# Designing a minibinder against a phage transglycosylase domain

The target is a transglycosylase SLT domain-containing protein from an uncultured Caudovirales phage, possibly just one domain of it.

Target sequence: MTALLLASALALADPVPEAWLDAVAQIESSSQPAARGDRGAARGEFQFHKEAWADCSKIRRQAKLPIYPYSCATDRAKAREYARTWLTWIQAELSARIGRKALAHETWLAFNLGMSGFARIGYQACLAEEPRYVKAMKMYVIIYAPKDPRK

The 78-residue starting binder: MIRIEFEVNTSVEYFDIPPDDADSTLDAVRDFLRITGLPDNITVRVIISRVDDDGGETKLIEAVYTAADKKFRVRRFR

Structure prediction before any mutation:
Amino acid sequence: MTALLLASALALADPVPEAWLDAVAQIESSSQPAARGDRGAARGEFQFHKEAWADCSKIRRQAKLPIYPYSCATDRAKAREYARTWLTWIQAELSARIGRKALAHETWLAFNLGMSGFARIGYQACLAEEPRYVKAMKMYVIIYAPKDPRK
Amino acid sequence: MIRIEFEVNTSVEYFDIPPDDADSTLDAVRDFLRITGLPDNITVRVIISRVDDDGGETKLIEAVYTAADKKFRVRRFR
């Protein structure tokens, strides 16, 4: 049941924009592929924890996408493939939970806190601790501030 | 380059974007605060500067929001 729902959500979801991946990498690691955080428990440009990487692997296996070991979280291309899958799935799942399309900063908060962690604060960015709140603001401004598309 | 510095109480983030529009950047911060709500004791300070090729910084906007005022108090430098 859960596996079918996960595959269905990914199959129906539009991919998150590539700009979201760039912004998350900047926020999580200053775009450093060898970064280690959370006392070594988070790896790479996107600061994946082992559990999130494993969950993303389950989604990718069901969607018939390549699966990589967690050691690949420091490989720029493979980590970006995983981040694309995982953020796309998170946005779809979060959107279903809140009854509207989740915004970029909300998707990042669910990524960073975990879906359960964001659920515990009612999916409300204003209830996040200050370091995460200011990063959510940064994510919002990076993605949503008007830009001249012709530049 | 435009440099944007956010200060939320003691937490600080900053980043640079191509020169575009300091006012529309501040509007995006206003929109964020409007749609997300605010922690009870929040102070938000936003500094938007132009960063020259030689690294010189020129302030364009300084804005401070407090929960008591529920709006930005904005200073423009030009």

The site centres on a target helix running from E130 to I142, with H105, A125 and C126 nearby and a loop at A145 to K147. The binder meets it with its first two strands, its first helix and adjoining loops. All structures and effects here come from calculation, not experiment. Each round modifies the current lead, initially the starting design, and is judged against it.

## The strand turn and the binder helix

Round 1, I4E+N9R+A28E, is predicted to diminish binding greatly. Binder N9 had hydrogen-bonded to target E130, A28 lay against A145, and I4 grazed V141. The variant has no reliable placement on the target. Two new carboxylates beside nonpolar groups could be costly, but the substitutions cannot be separated.

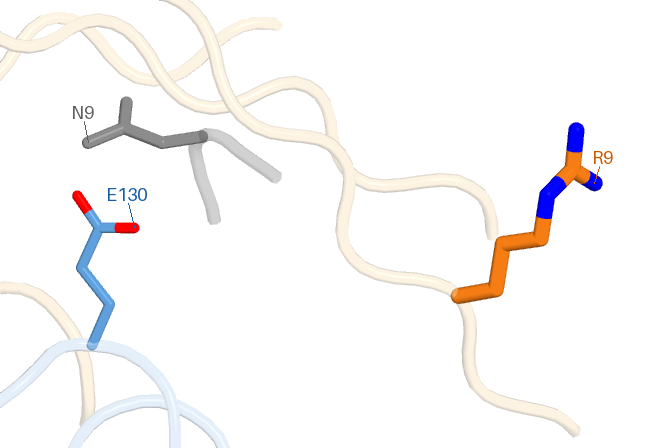
N9R near target E130, with the variant laid onto the earlier pose; old side chains are gray, new ones orange and target residues blue. Each close-up shows one of several predicted models, with close polar atoms joined by dashes; the text counts only contacts that most of the models share.

Round 2, I35Y, gives a predicted loss. The binder's isoleucine rests on target Y140, whereas tyrosine reaches to L103 and hydrogen-bonds with R100. Binder F6 also loses K138 and V141. The new polar contact apparently does not repay the packing given up.

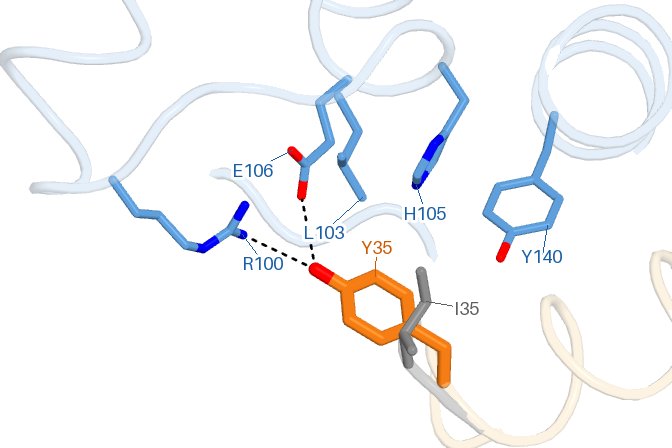
I35Y with target R100, L103, H105 and Y140.

In round 3, A28N is predicted to be neutral. This binder helix position trades target A145 for Y140, V141 and a hydrogen bond to the Y144 backbone. Binder S24 and V44 lose their contacts, perhaps cancelling the benefit.

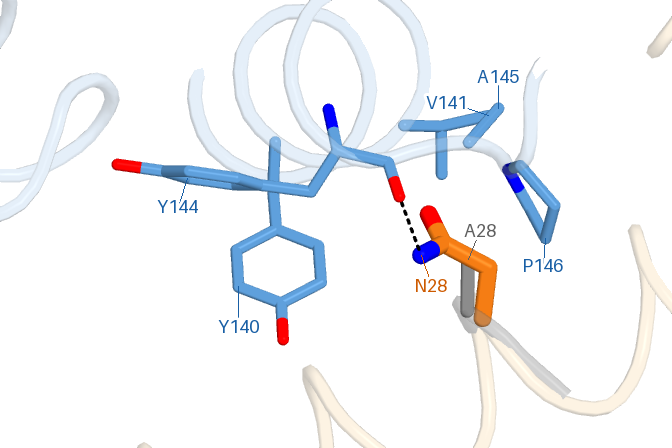
A28N among target Y140, V141, Y144 and A145.

Round 4, N9Q+S11N+S24N, leaves predicted binding about unchanged. Binder Q9 lets go of target E130, but N11 picks up a hydrogen bond to it, and N24 touches P146 as serine did. The partner for E130 can apparently move along the turn.

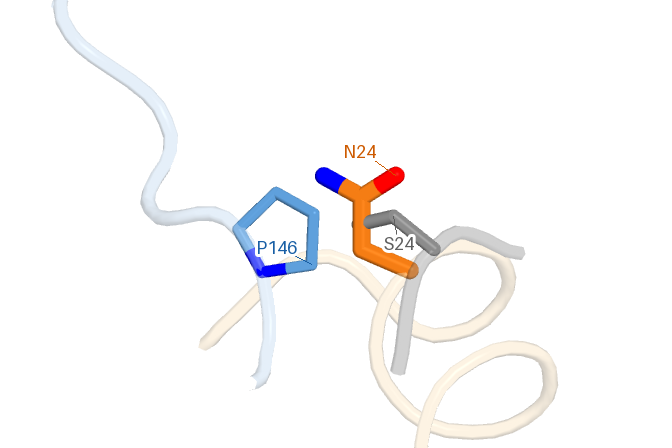
S24N beside target P146.

The calculation strongly disfavors round 5, N9K+A28H+L33F. Binder K9 touches target E130 without the former hydrogen bond. H28 adds P146 to its A145 contact, and F33 settles against Y133 and M137, which leucine only brushed. Binder F6, V8 and S24 each lose a contact, so the added bulk may disturb the fit, though no single substitution can be blamed.

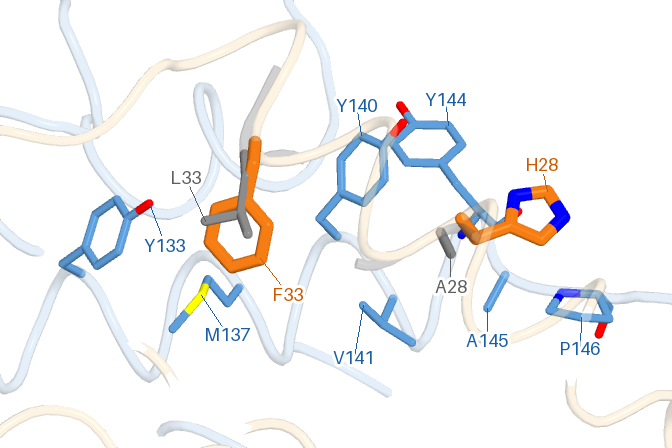
A28H+L33F with target Y133, M137, A145 and P146.

Round 6, V8N+D31L+I42F, is neutral in the calculation. Binder position 8 exchanges packing on target Y133 and V134 for a hydrogen bond to E130, which gains another from S11 and loses the one from N9. L31 stays on Y140, while F42 leaves Y133. Polar gains may offset nonpolar losses.

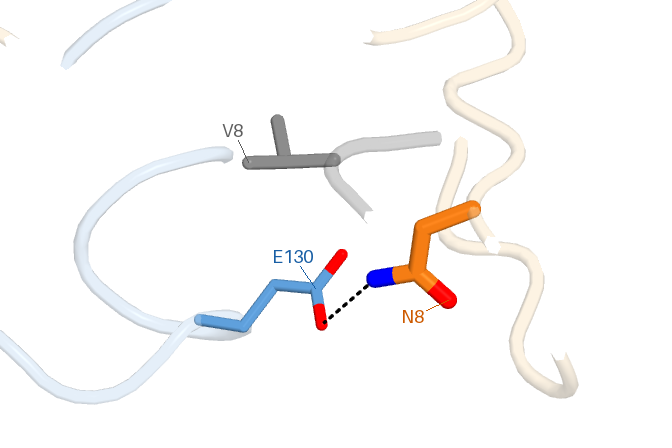
V8N near target E130, with the old binder laid onto the new pose.

## Around target Y133 and E130

Round 7, T36A, brings little predicted change. Threonine in the binder helix touches target H105 and A125, while alanine touches Y133 instead. The original contacts therefore seem dispensable.

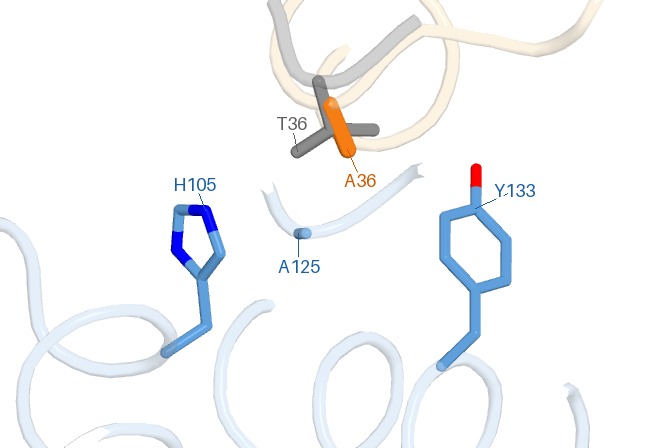
T36A with target H105, A125 and Y133.

In round 8, S11V is also predicted to be neutral. This residue on the binder's second strand moves from target E130 to P131 and V134. Valine suits those nonpolar neighbours, but shows no clear advantage.

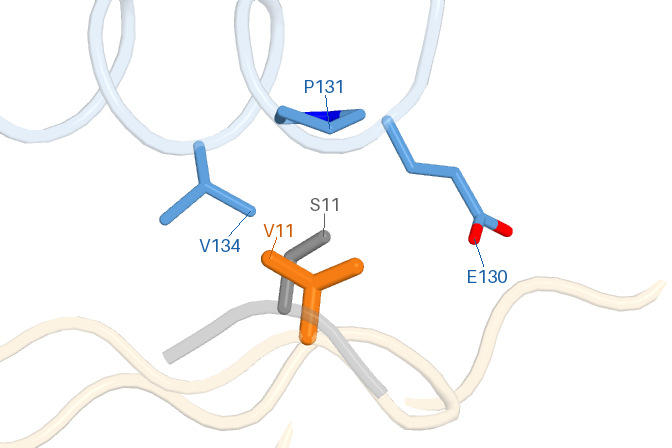
S11V with target E130, P131 and V134.

Round 9, F32H, produces a large predicted loss. The binder's phenylalanine sits among target H105, Y133, A136, M137 and Y140, and histidine keeps all but A136. A smaller, more polar ring probably fills this largely hydrophobic pocket less well.

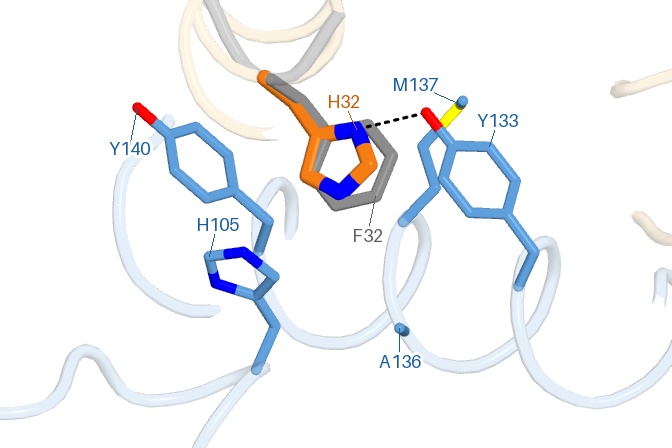
F32H among target H105, Y133, A136, M137 and Y140.

Round 10, N9K+F32H+I42Y, is predicted to leave binding much the same. Binder H32 again lacks A136, and K9 lacks the hydrogen bond to target E130. However, Y42 keeps the Y133 contact and bonds to the E130 backbone, while binder T10 and S11 also bond to E130. This network may compensate for histidine, although neither accompanying substitution is tested alone.

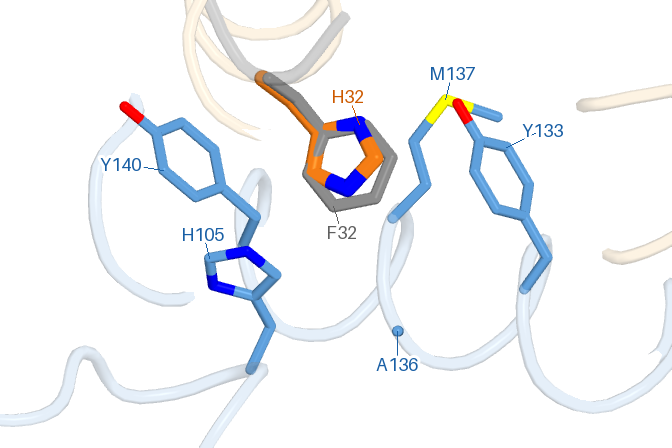
F32H, in the combined variant, with target H105, Y133, A136, M137 and Y140.

## The binder helix and the target's 146 loop

Round 11, D20V, is predicted to boost binding. Aspartate, near the start of the binder helix, only skims target P146, K147 and D148. Valine packs against P146 and K147, plausibly favoring the proline ring and lysine's hydrocarbon stem, and removes a negative charge near D148. This variant becomes the current lead.

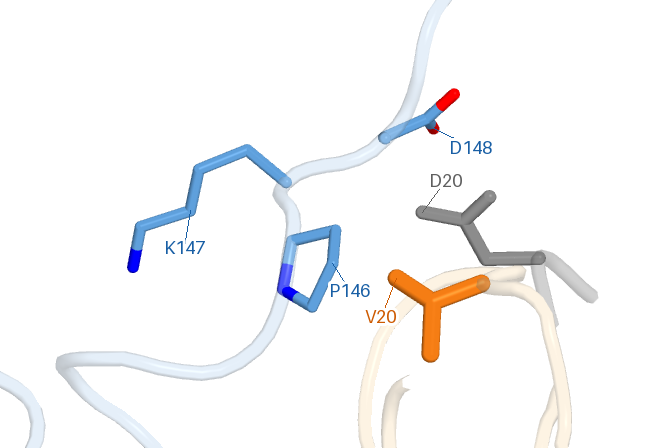
D20V beside target P146, K147 and D148.

Round 12, L26V, is predicted to be deleterious. Neither side chain makes a lasting target contact, but binder V20 loses P146. The effect looks indirect: valine is shorter and less suited to helices, and may alter how the binder helix sits.

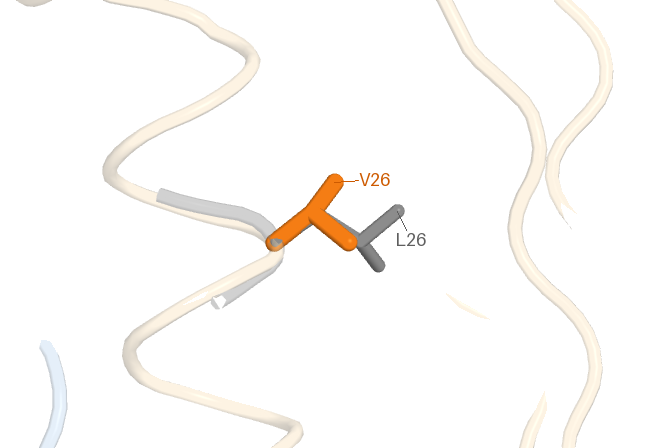
L26V, with no target residue close enough to draw.

In round 13, F6Y+V20E+L38F is heavily disfavored by the calculation. On the binder's first strand, Y6 keeps target V134 and M137 and gains Y133, but loses K138 and V141. E20 forms a salt bridge with K147 while giving up P146, and F38 remains on Y133. The binder shifts, bringing its D21 near target D148. That repulsion may contribute, but the cause is unresolved.

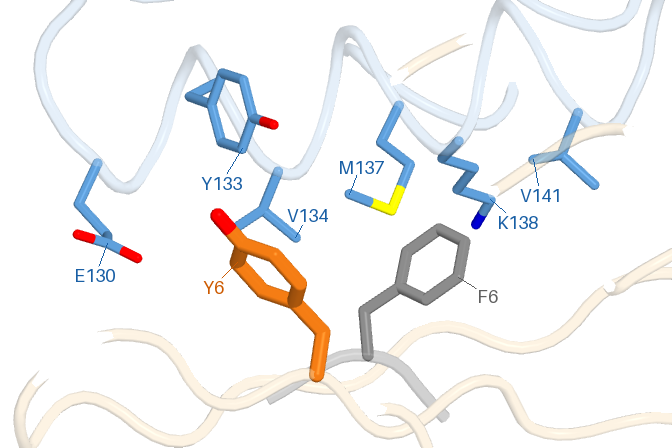
F6Y with target Y133, V134, M137, K138 and V141.

## Along the target helix

Round 14, F32Y, is predicted to diminish binding. Tyrosine retains the pocket contacts and adds a hydrogen bond to the target Y133 backbone, yet binder F6 loses K138 and V141, and E13 loses K135. Accommodating the hydroxyl may displace the strands. Like histidine, it suggests that polarity here carries a cost.

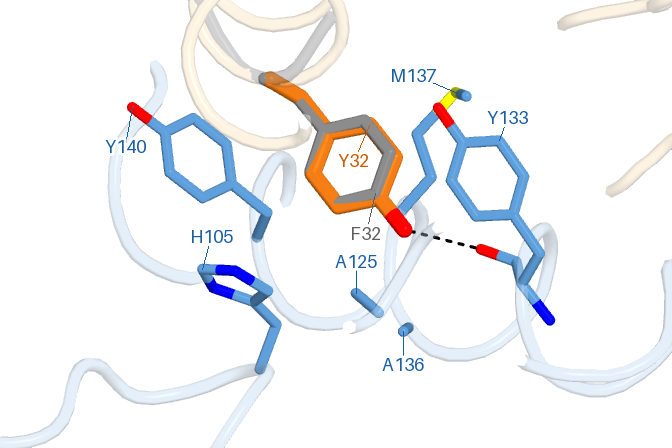
F32Y among target H105, Y133, A136, M137 and Y140.

For round 15, N9H, the predicted loss is large. Asparagine in the binder's turn bonds to target E130, but the histidine variant cannot be placed with confidence. Losing that bond is not a sufficient explanation, since earlier combinations tolerate it. The ring may fit the turn poorly.

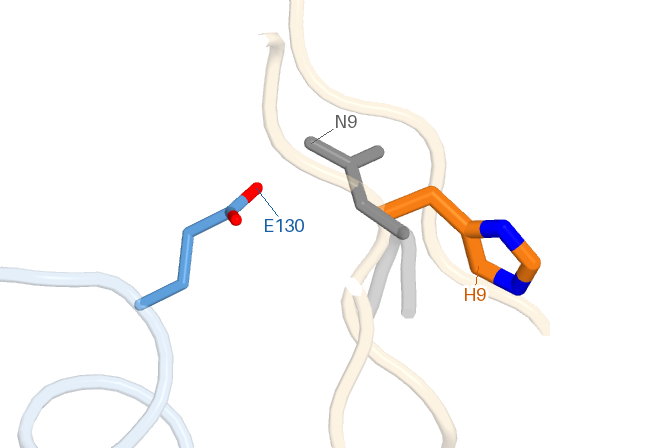
N9H near target E130, with the variant laid onto the earlier pose.

Round 16, S11P, is predicted to be highly deleterious. Binder position 11 loses its contact with target E130, and G37 loses its backbone hydrogen bond to Y133. Because asparagine and valine are tolerated, the likely problem is proline's backbone, which is constrained and lacks the amide hydrogen used in strand pairing.

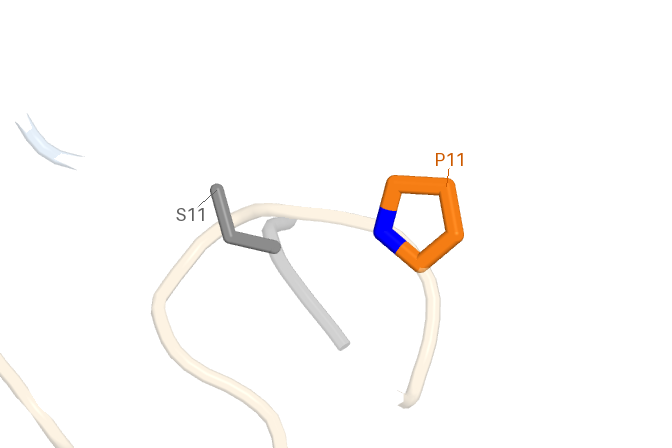
S11P, with the old binder laid onto the new pose and no target residue near enough to draw.

Round 17, L38P, gives a predicted gain. Both residues contact target Y133 from the loop after the binder helix. With proline, binder T36 packs on Y133 and hydrogen-bonds to it, replacing the bond from G37, and V8 regains its Y133 contact. Proline may hold this loop in a useful shape. The substitution joins D20V in the current lead.

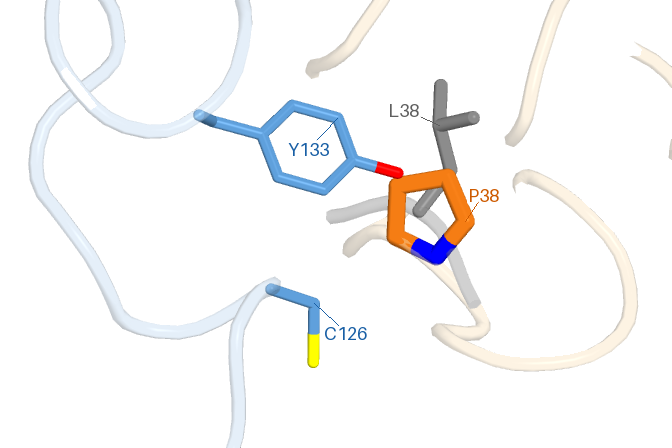
L38P beside target C126 and Y133.

## The edges of the interface

Round 18, P19V, is predicted to be neutral. Proline has no persistent target contact, whereas valine touches K147, and the backbones of binder P18 and V20 bond to target D148 and P146. Binder V8 and P38 lose Y133, so one end may tighten as the other loosens.

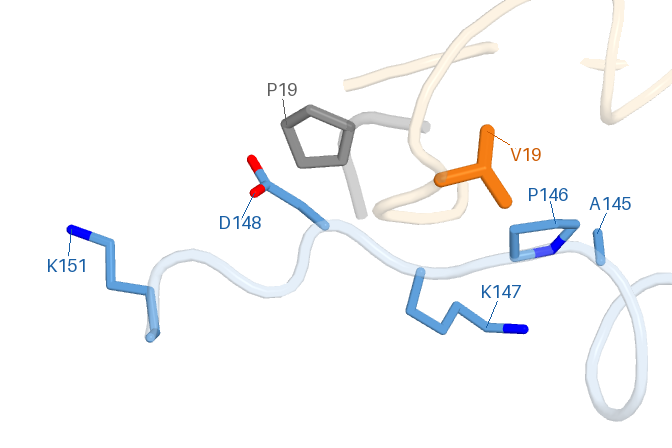
P19V near target P146, K147 and D148.

Round 19, I2L+S11A+F15L, is predicted to be beneficial. Binder position 2 stays clear of the target. A11 keeps target E130 and swaps V134 for P131, while L15 retains I142 but releases K138 and V141. New hydrogen bonds link the binder Y14 backbone to K138 and binder S24 to the P146 backbone. Smaller side chains may let the strand settle, but credit belongs to the set, which is carried forward.

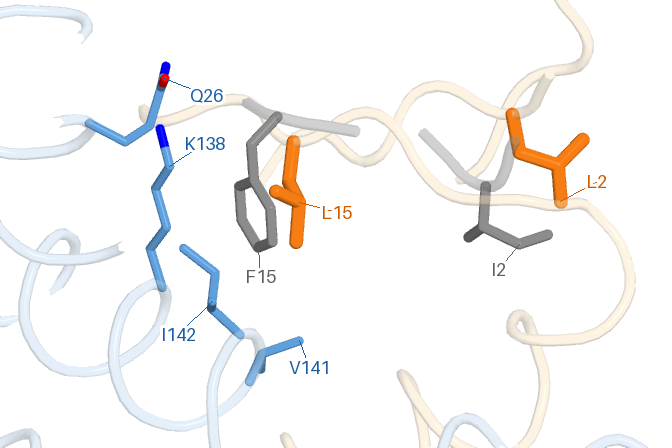
F15L and I2L with target Q26, K138, V141 and I142.

## What the target asks of a binder

The best design carries I2L+S11A+F15L+D20V+L38P. It has a confidently modelled interface and is predicted to bind far better than the start.

Final sequence: MLRIEFEVNTAVEYLDIPPVDADSTLDAVRDFLRITGPPDNITVRVIISRVDDDGGETKLIEAVYTAADKKFRVRRFR

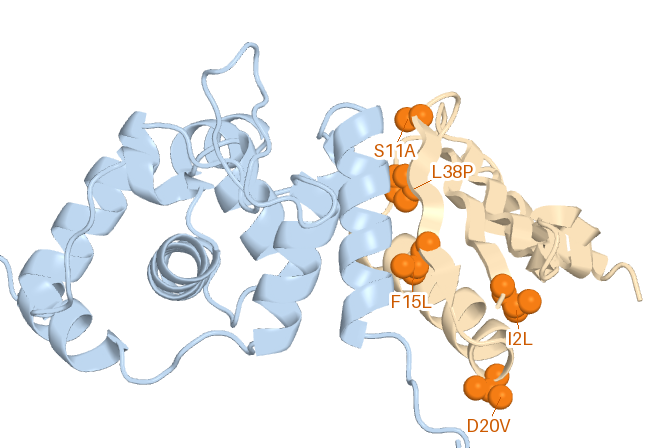
The final complex, with the target pale blue, the binder pale orange and side chains that differ from the start as orange spheres.

The predictions favor a nonpolar core along the target helix: binder F32 in the pocket beside Y133 and M137, F6 on M137 and V141, V8 on Y133 and V134, and I35 on Y140. Around it, binder N9 hydrogen-bonds to target E130, and E13, never varied, pairs with K138.

At the margins, the calculation favors proline at binder 38 and valine over aspartate at 20, although V20 makes no steady contact in the final model. Alanine at 11 and leucine at 15 are supported only together with I2L.

The predictions argue against histidine at 9, proline at 11, valine at 26, tyrosine at 35, and a polar ring at 32 without compensation elsewhere. Extra hydrogen bonds or salt bridges bring no dependable predicted gain when existing packing is lost.